# A minibinder for an RCK N-terminal domain-containing protein

The target is an RCK N-terminal domain-containing protein from Candidatus Dojkabacteria.

Target sequence: MVIKLENNNVSIKGKDVSVLIVTTGSTARKFADDIILSGKRVEVSESSFLVANPGEYEIKDVFVYALDTNESDEANIFSVLLEDVQVVYLNADTSEIDKSIVGQIGEDHILIMDFADDKNLDKRLKLVSDFDPAVFIPVTQDDTLAKKIANELGTDLPERESKLKYSDTDFTDDEQSMAIALLSK

Starting binder sequence: GLYLNVTVIDRKTKKVVKQRFEITDFSLSRLELRELAKEYMIENGMIPDDTSNLVIIGHYTYEDDDDEQ

Folding the sequences together gives this model.
Amino acid sequence: MVIKLENNNVSIKGKDVSVLIVTTGSTARKFADDIILSGKRVEVSESSFLVANPGEYEIKDVFVYALDTNESDEANIFSVLLEDVQVVYLNADTSEIDKSIVGQIGEDHILIMDFADDKNLDKRLKLVSDFDPAVFIPVTQDDTLAKKIANELGTDLPERESKLKYSDTDFTDDEQSMAIALLSK
Amino acid sequence: GLYLNVTVIDRKTKKVVKQRFEITDFSLSRLELRELAKEYMIENGMIPDDTSNLVIIGHYTYEDDDDEQ
């Protein structure tokens, strides 16, 4: 799978399917990927399927678990299983998640978090520890905030990459340390 | 009780099928429950065996049935 930013949104592409997760920083208003994940209603093409409400979805062999932990009737968490790689996304407003809900989401290979700002940073970084991913991808355009996040997690700040490539063989049960990855604007 | 509500959308034909399942075996995972529901719907001719054009949506509801006797 390939992960990149497109118009400040998270693009996840497999062999035969495209998934786009709409972030608060989106510069686009209409979306045409096969599967659009957004807690708010957005305009999508006729060929796209919008996931906005909490629930479980199976679309083109992609499994999506959409959760609302804020009692808002809008999903703030998406768990995406694509080609045996599990990606969990937390929106910018997600600062606390009950550990029982973390357990229901299950094992995650990649955790993506939207950092619109540094609000609730300590609480939000505790979520990284609770999920314990193999790869953590903070989404932020603020290089100072990215450095602060890496420092607080005790990791080196990597260079920004235009895209990240993963397969299920990149993840093992014996992985002992979390990697941090950054995507370019 | 606890129910799994399944909505299946055939994106090619635009046909929508809905089925509700009462959950009585709480040892089953969410994945197992979803797979059993899909198998039931295929076996009963409600959805095609080829699911490549389908969107399968599940959500859980809780209804207190004990107060209506």

Every structure and effect described here comes from computational prediction, and none has been confirmed by experiment.

## The binder's first helix, third strand and Arg11 loop

The first design changes Glu35 to Phe in the binder's first helix, and predicted binding is essentially unchanged. Glu35 lies near the like-charged target Glu58, whereas Phe35 finds no steady partner. Elsewhere, binder Leu31 now rests on target Leu81 and binder Lys38 on target Glu58. Relieving the repulsion brings no net gain, so the starting binder remains the template, the best design so far and the one on which the next replacements are made.

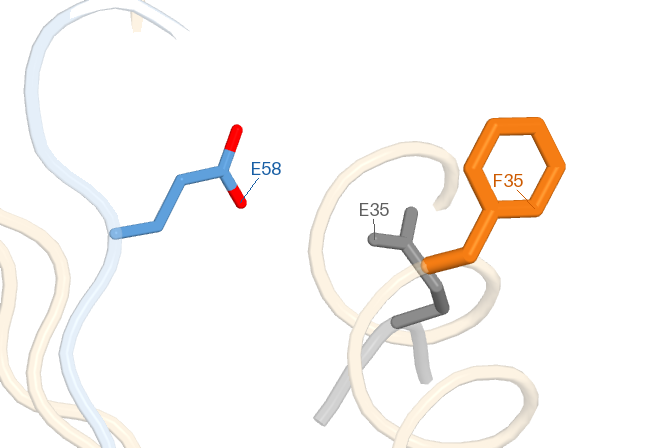
Glu35 to Phe beside target Glu58, with the old side chain in gray, the new one in orange and target residues in blue. Dashes in these pictures mark polar contacts in a single prediction; the discussion ignores those that don't recur across predictions.

Ile56 to Glu, Ile57 to Met and Tyr60 to Phe, all in the binder's third strand, together rank far worse. In the template, Ile56 pairs backbone to backbone with target Glu58 and leans on it, while Ile57 meets target Tyr57 and Tyr60 meets target Glu56. The variant cannot be placed reliably on the target. A new negative charge beside target Glu58 is a plausible cause, though any of the replacements could contribute.

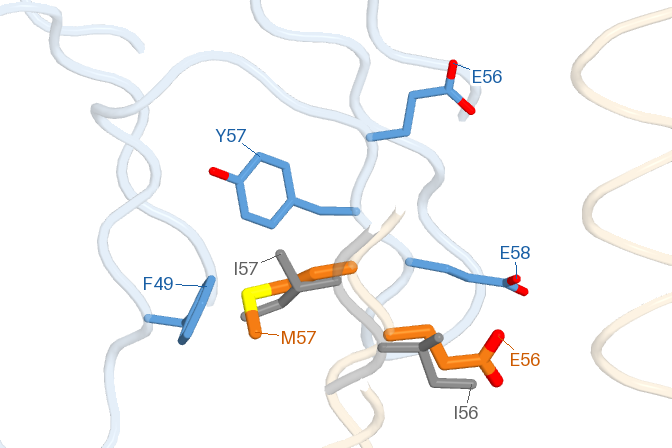
Ile56 to Glu and Ile57 to Met, with target Phe49, Glu56, Tyr57 and Glu58.

With Arg11 to His, Arg30 to Asn and Ile56 to Met, predicted binding is greatly reduced. Binder Arg11 reaches from a loop to hydrogen-bond with the backbone of target Glu46, Ser47 and Ser48. Binder Arg30, in the helix, forms a salt bridge with target Glu56 and lies against both it and target Tyr65. His and Asn lack arginine's reach and dependable charge, which may explain why no convincing complex emerges, but the strand is altered too.

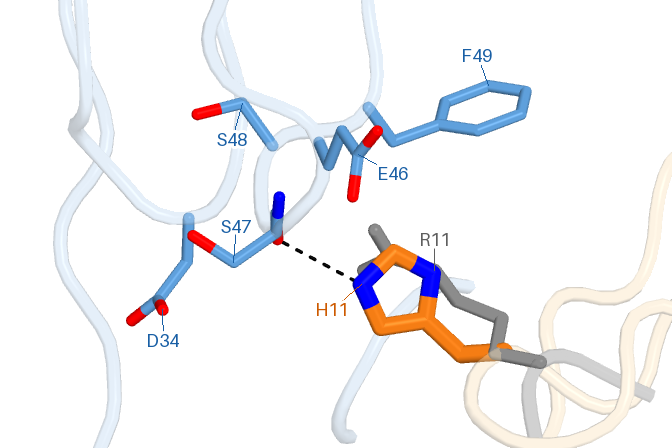
Arg11 to His beside target Glu46, Ser47, Ser48 and Phe49.

## Around target Glu56

Arg30 to Lys, made alone, ranks worse than the template. Lysine keeps the salt bridge and packing with target Glu56, but it hydrogen-bonds to target Tyr65 where arginine lay against it. Binder Arg11 also loses its bond to the backbone of target Glu46. Positive charge alone therefore seems insufficient at position 30, where arginine's broad, flat guanidinium group may fit the aromatic neighbor better.

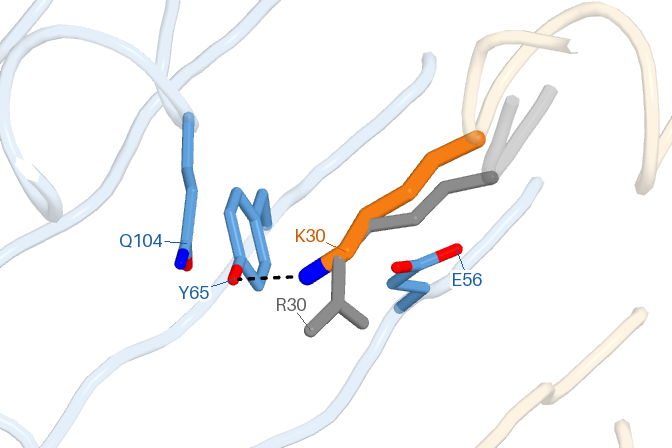
Arg30 to Lys with target Glu56, Tyr65 and Gln104.

The next design combines Ser52 to Glu, Gly58 to Ser and His59 to Lys, and predicted binding is improved. Binder positions 52 and 59 previously had no steady partners. Now Glu52, in a loop, grazes the oppositely charged target Lys60, and Lys59 rests on target Gly55. Binder Ser58 keeps glycine's backbone hydrogen bond to target Glu56, and serine generally suits a strand better. The gain cannot be assigned to one replacement, and it comes although binder Arg30 stops packing against target Glu56. This design becomes the template.

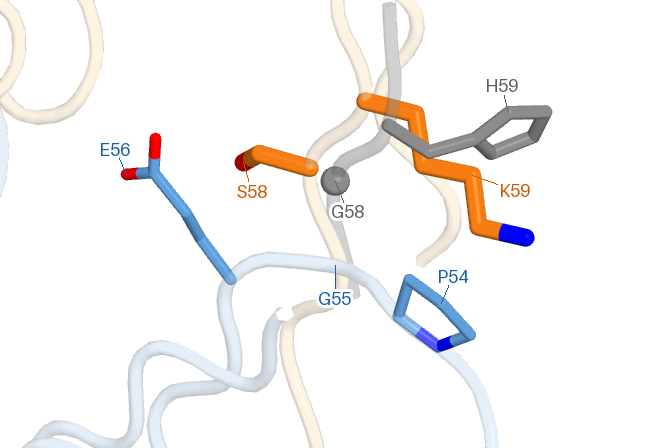
Gly58 to Ser and His59 to Lys alongside target Pro54, Gly55 and Glu56.

Pairing Arg34 to Met with Val55 to Leu sharply reduces predicted binding. In the template, binder Arg34 forms a salt bridge from the helix to target Glu56, and binder Val55 nestles against target Phe49 and Ile59. The variant has no dependable docked position. The larger leucine may crowd that hydrophobic patch, or methionine may offer too little in place of arginine, and this design cannot separate the two.

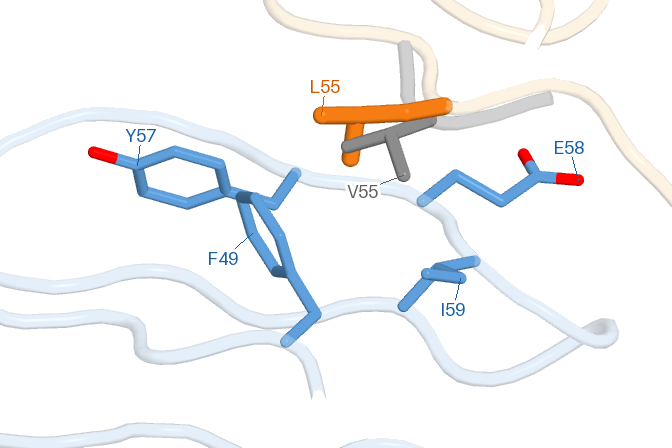
Val55 to Leu among target Phe49, Tyr57, Glu58 and Ile59.

## Along the third strand and its surroundings

Predicted binding is unchanged by Asp64 to Glu. Neither side chain at this loop position of the binder makes steady contact with the target, and the charge is the same, so little effect would be expected. The template keeps Asp64.

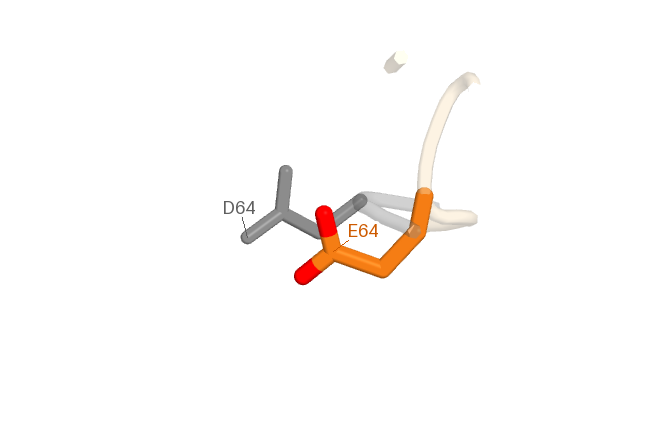
Asp64 to Glu, with no target residue near enough to be drawn.

Tyr60 to Leu ranks about level with the template. Binder Tyr60 by now only brushes target Glu56, and leucine makes no lasting contact. The aromatic ring appears dispensable here, but removing it gains nothing, so Tyr60 stays.

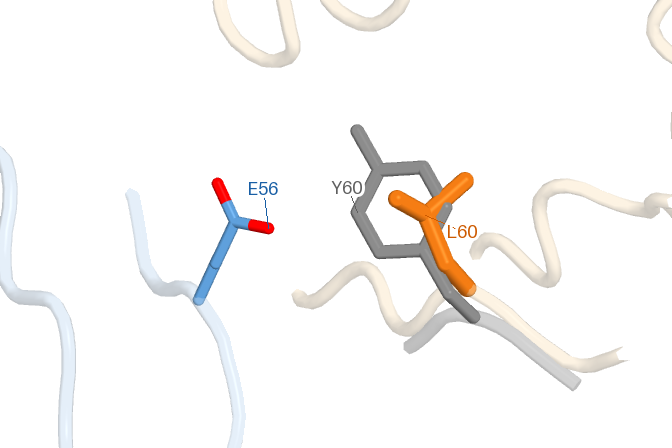
Tyr60 to Leu near target Glu56.

A design carrying Arg30 to Val and Leu54 to Pro ranks far worse. Valine cannot reproduce the salt bridge from binder Arg30 to target Glu56 and is probably too short to cover target Tyr65. Binder Leu54 only skims target Glu58, Ile59 and Lys60, but it belongs to the third strand, which proline could distort. Either effect might account for the lack of a credible modelled complex.

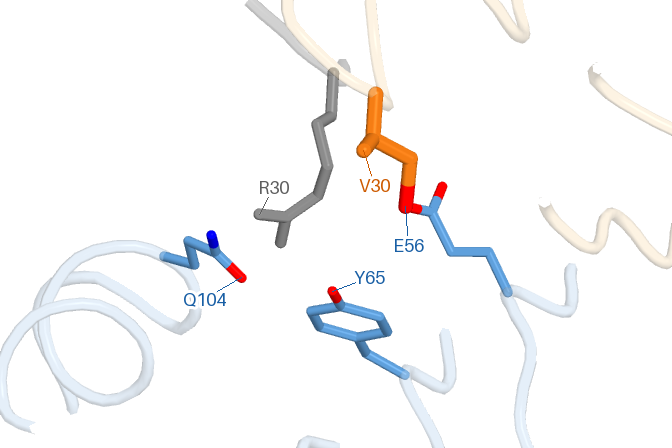
Arg30 to Val with target Glu56, Tyr65 and Gln104.

Predicted binding is also much reduced when Glu35 to Pro, Leu54 to Glu and Ile56 to Ser come together. Binder Ser56 loses isoleucine's backbone hydrogen bond and packing with target Glu58, leaving only a faint touch. Binder Glu54 merely grazes target Lys60, and Pro35 has no steady partner. The loosened strand pairing is a likely contributor, although proline may also disrupt the helix.

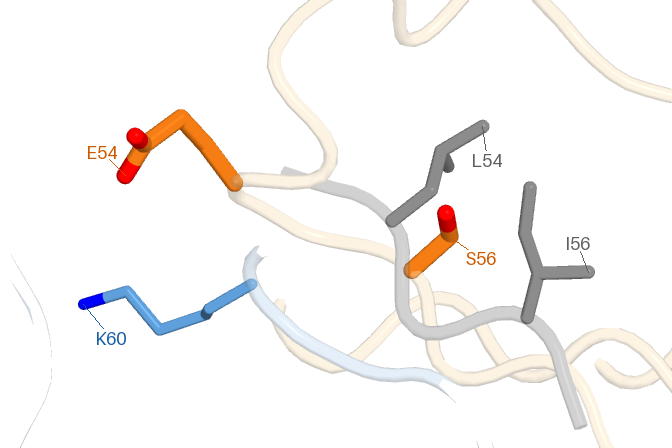
Ile56 to Ser and Leu54 to Glu near target Lys60, with the old binder superimposed on the new pose.

## The helix face and the contacts flanking it

Asp10 to Asn with Leu31 to Arg ranks better and becomes the template. Position 10, in the binder's first strand, has no steady target contact before or after. In the helix, Leu31 had none either, and Arg31 just reaches target Leu81. So slight a contact does not explain the gain. Both replacements make the binder more positive, which might suit this acidic target, but neither is tested alone.

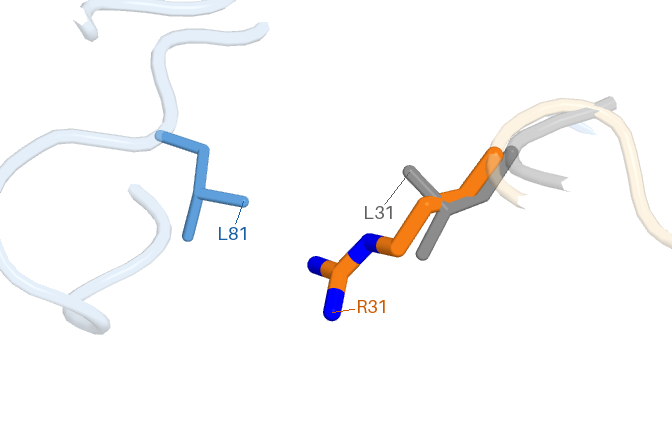
Leu31 to Arg near target Leu81.

Leu54 to Arg is enough by itself to reduce predicted binding greatly. Binder Leu54 makes only glancing contact with target Glu58 and Ile59, yet with arginine the model finds no reliable placement. Those contacts do not account for so large a loss. Leucine may help hold the strand in shape, and added positive charge is evidently not favored everywhere.

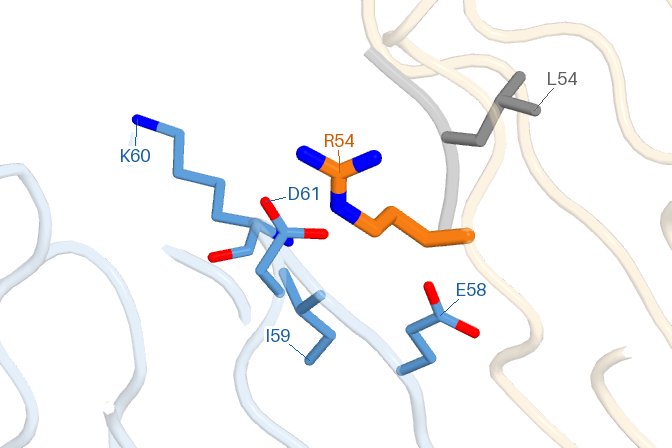
Leu54 to Arg, superimposed on the template's pose, with target Glu58, Ile59, Lys60 and Asp61.

Together, Arg11 to Tyr and Arg30 to Val rank far worse. Binder Tyr11 settles on target Phe49 but gives up arginine's hydrogen bonds to the backbone of target Glu46, Ser47 and Ser48. Binder Val30 hardly reaches target Glu56, losing the salt bridge as well as the hydrogen bond and packing that Arg30 now makes with target Tyr65. The new aromatic contact apparently cannot offset these combined losses.

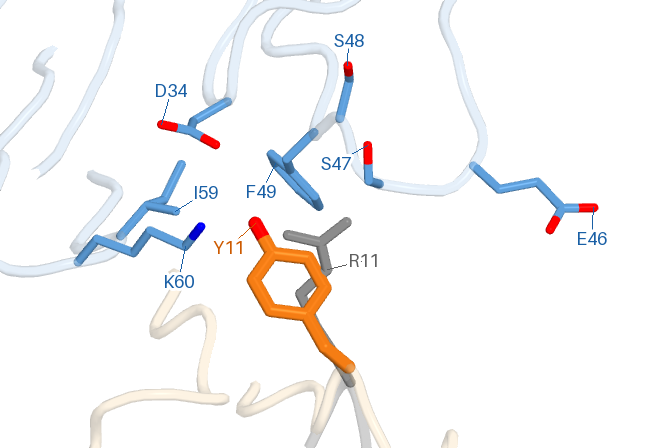
Arg11 to Tyr near target Glu46, Ser47, Ser48 and Phe49.

Replacing Arg30 to Tyr alongside Lys38 to Val leaves predicted binding much reduced. In the template these helix residues form salt bridges, binder Arg30 with target Glu56 and binder Lys38 with target Glu58. Both replacements are uncharged, and no trustworthy complex is predicted. The helix probably needs some positive charge facing these glutamates, although the share of each position is unknown.

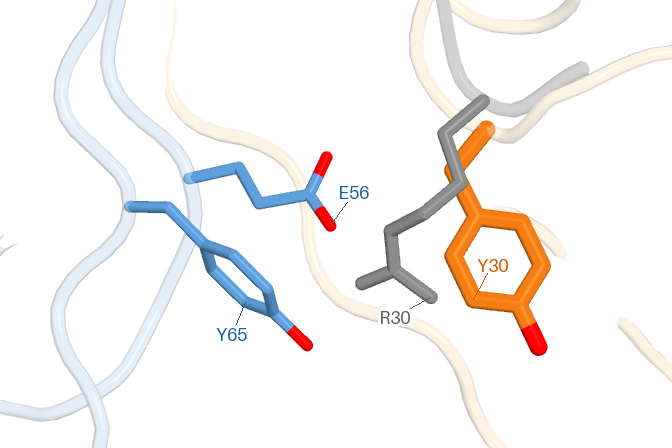
Arg30 to Tyr beside target Glu56 and Tyr65.

The combination of Lys38 to Pro, Leu54 to Gln and Ile56 to Leu falls far below the template in rank. Proline removes the salt bridge from binder Lys38 to target Glu58 and may kink the helix. Glutamine makes position 54 polar, and leucine lacks the branching near the backbone that may help binder Ile56 pair with target Glu58. The variant's placement is too uncertain to show which matters most.

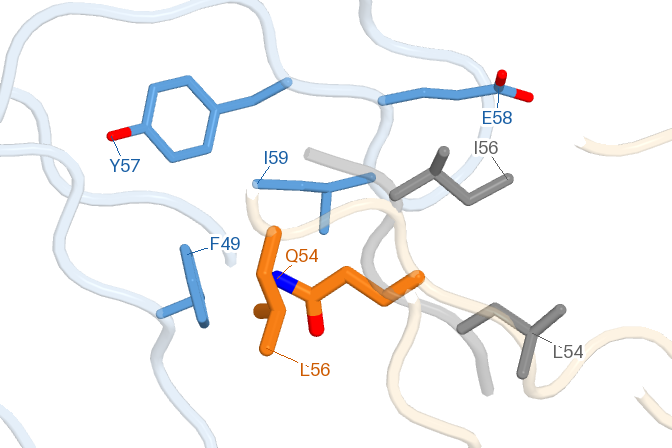
Ile56 to Leu and Leu54 to Gln, overlaid on the template's pose, with target Phe49, Tyr57, Glu58 and Ile59.

Arg34 to Phe, on its own, improves predicted binding. Binder Arg34 offered a salt bridge to target Glu56, whereas the phenyl ring lies across target Glu56, Tyr57, Glu58 and Phe63. Binder Arg31 now rests on target Phe63 as well. Glutamates have nonpolar stems, and covering these beside an aromatic ring seems worth more than the salt bridge, especially with binder Arg30 still paired to target Glu56. This also suggests that lost charge alone does not explain the earlier design containing Met34. Phe34 is carried into the template.

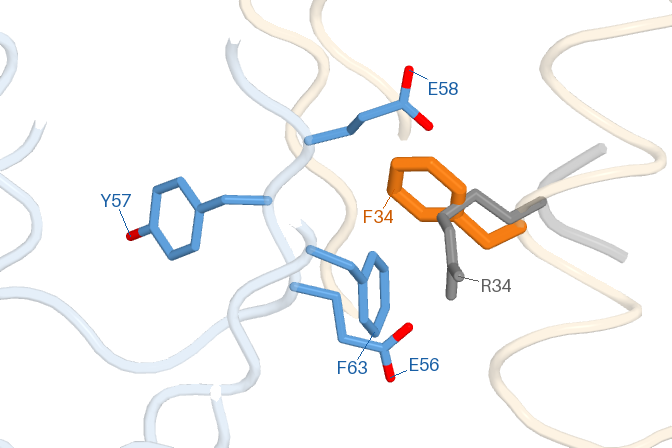
Arg34 to Phe with target Glu56, Tyr57, Glu58 and Phe63.

After Glu43 to Asp, predicted binding is about the same. This position in the binder's helix has no steady target contact with either acidic side chain, so the template keeps Glu43.

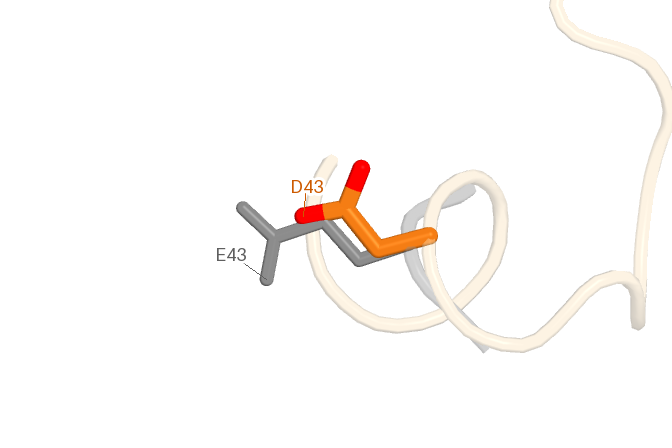
Glu43 to Asp, with no target residue close enough to appear.

## What the target wants from a binder

The best design overall is the one that introduced Phe34. It carries Asp10 to Asn, Leu31 to Arg, Arg34 to Phe, Ser52 to Glu, Gly58 to Ser and His59 to Lys. It ranks far better than the starting binder, and its interface is predicted with confidence.

Final binder sequence: GLYLNVTVINRKTKKVVKQRFEITDFSLSRRELFELAKEYMIENGMIPDDTENLVIISKYTYEDDDDEQ

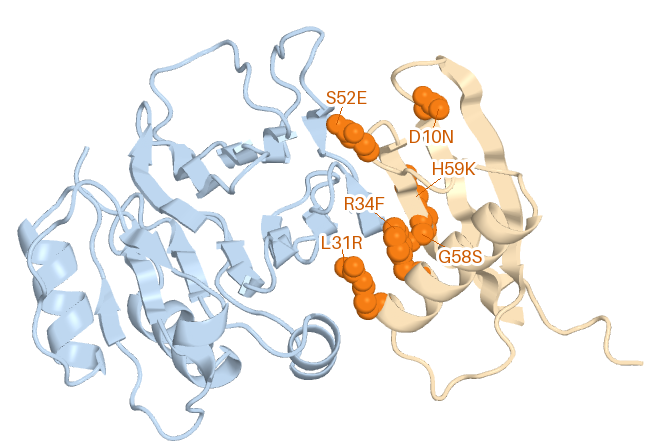
The whole final complex, with the target in pale blue, the binder in pale orange and the side chains that differ from the start as orange spheres.

The predictions favor a binder strand that pairs with the target's own, through backbone hydrogen bonds from binder Ile56 to target Glu58 and from binder Ser58 to target Glu56. Branched hydrophobic side chains support this pairing, with binder Val55 on target Phe49 and Ile59, and binder Ile57 on target Tyr57. Binder Leu54 is worth keeping despite its sparse contacts.

On the helix, the predictions favor arginine at position 30 for target Glu56 and Tyr65, and phenylalanine at 34, which joins Arg31 against target Phe63. Binder Lys38 supplies a positive partner for target Glu58, and binder Arg11 donates hydrogen bonds to the target loop from Glu46 to Ser48. Support for these two is less direct, since they are only ever replaced in combinations.

The clearest things to avoid are lysine at binder position 30 and arginine at 54. Every design that replaces Ile56 or adds a proline also ranks far worse, though always with other changes present. Binder positions 35, 43, 60 and 64 each tolerate the single replacement tried, with no predicted gain.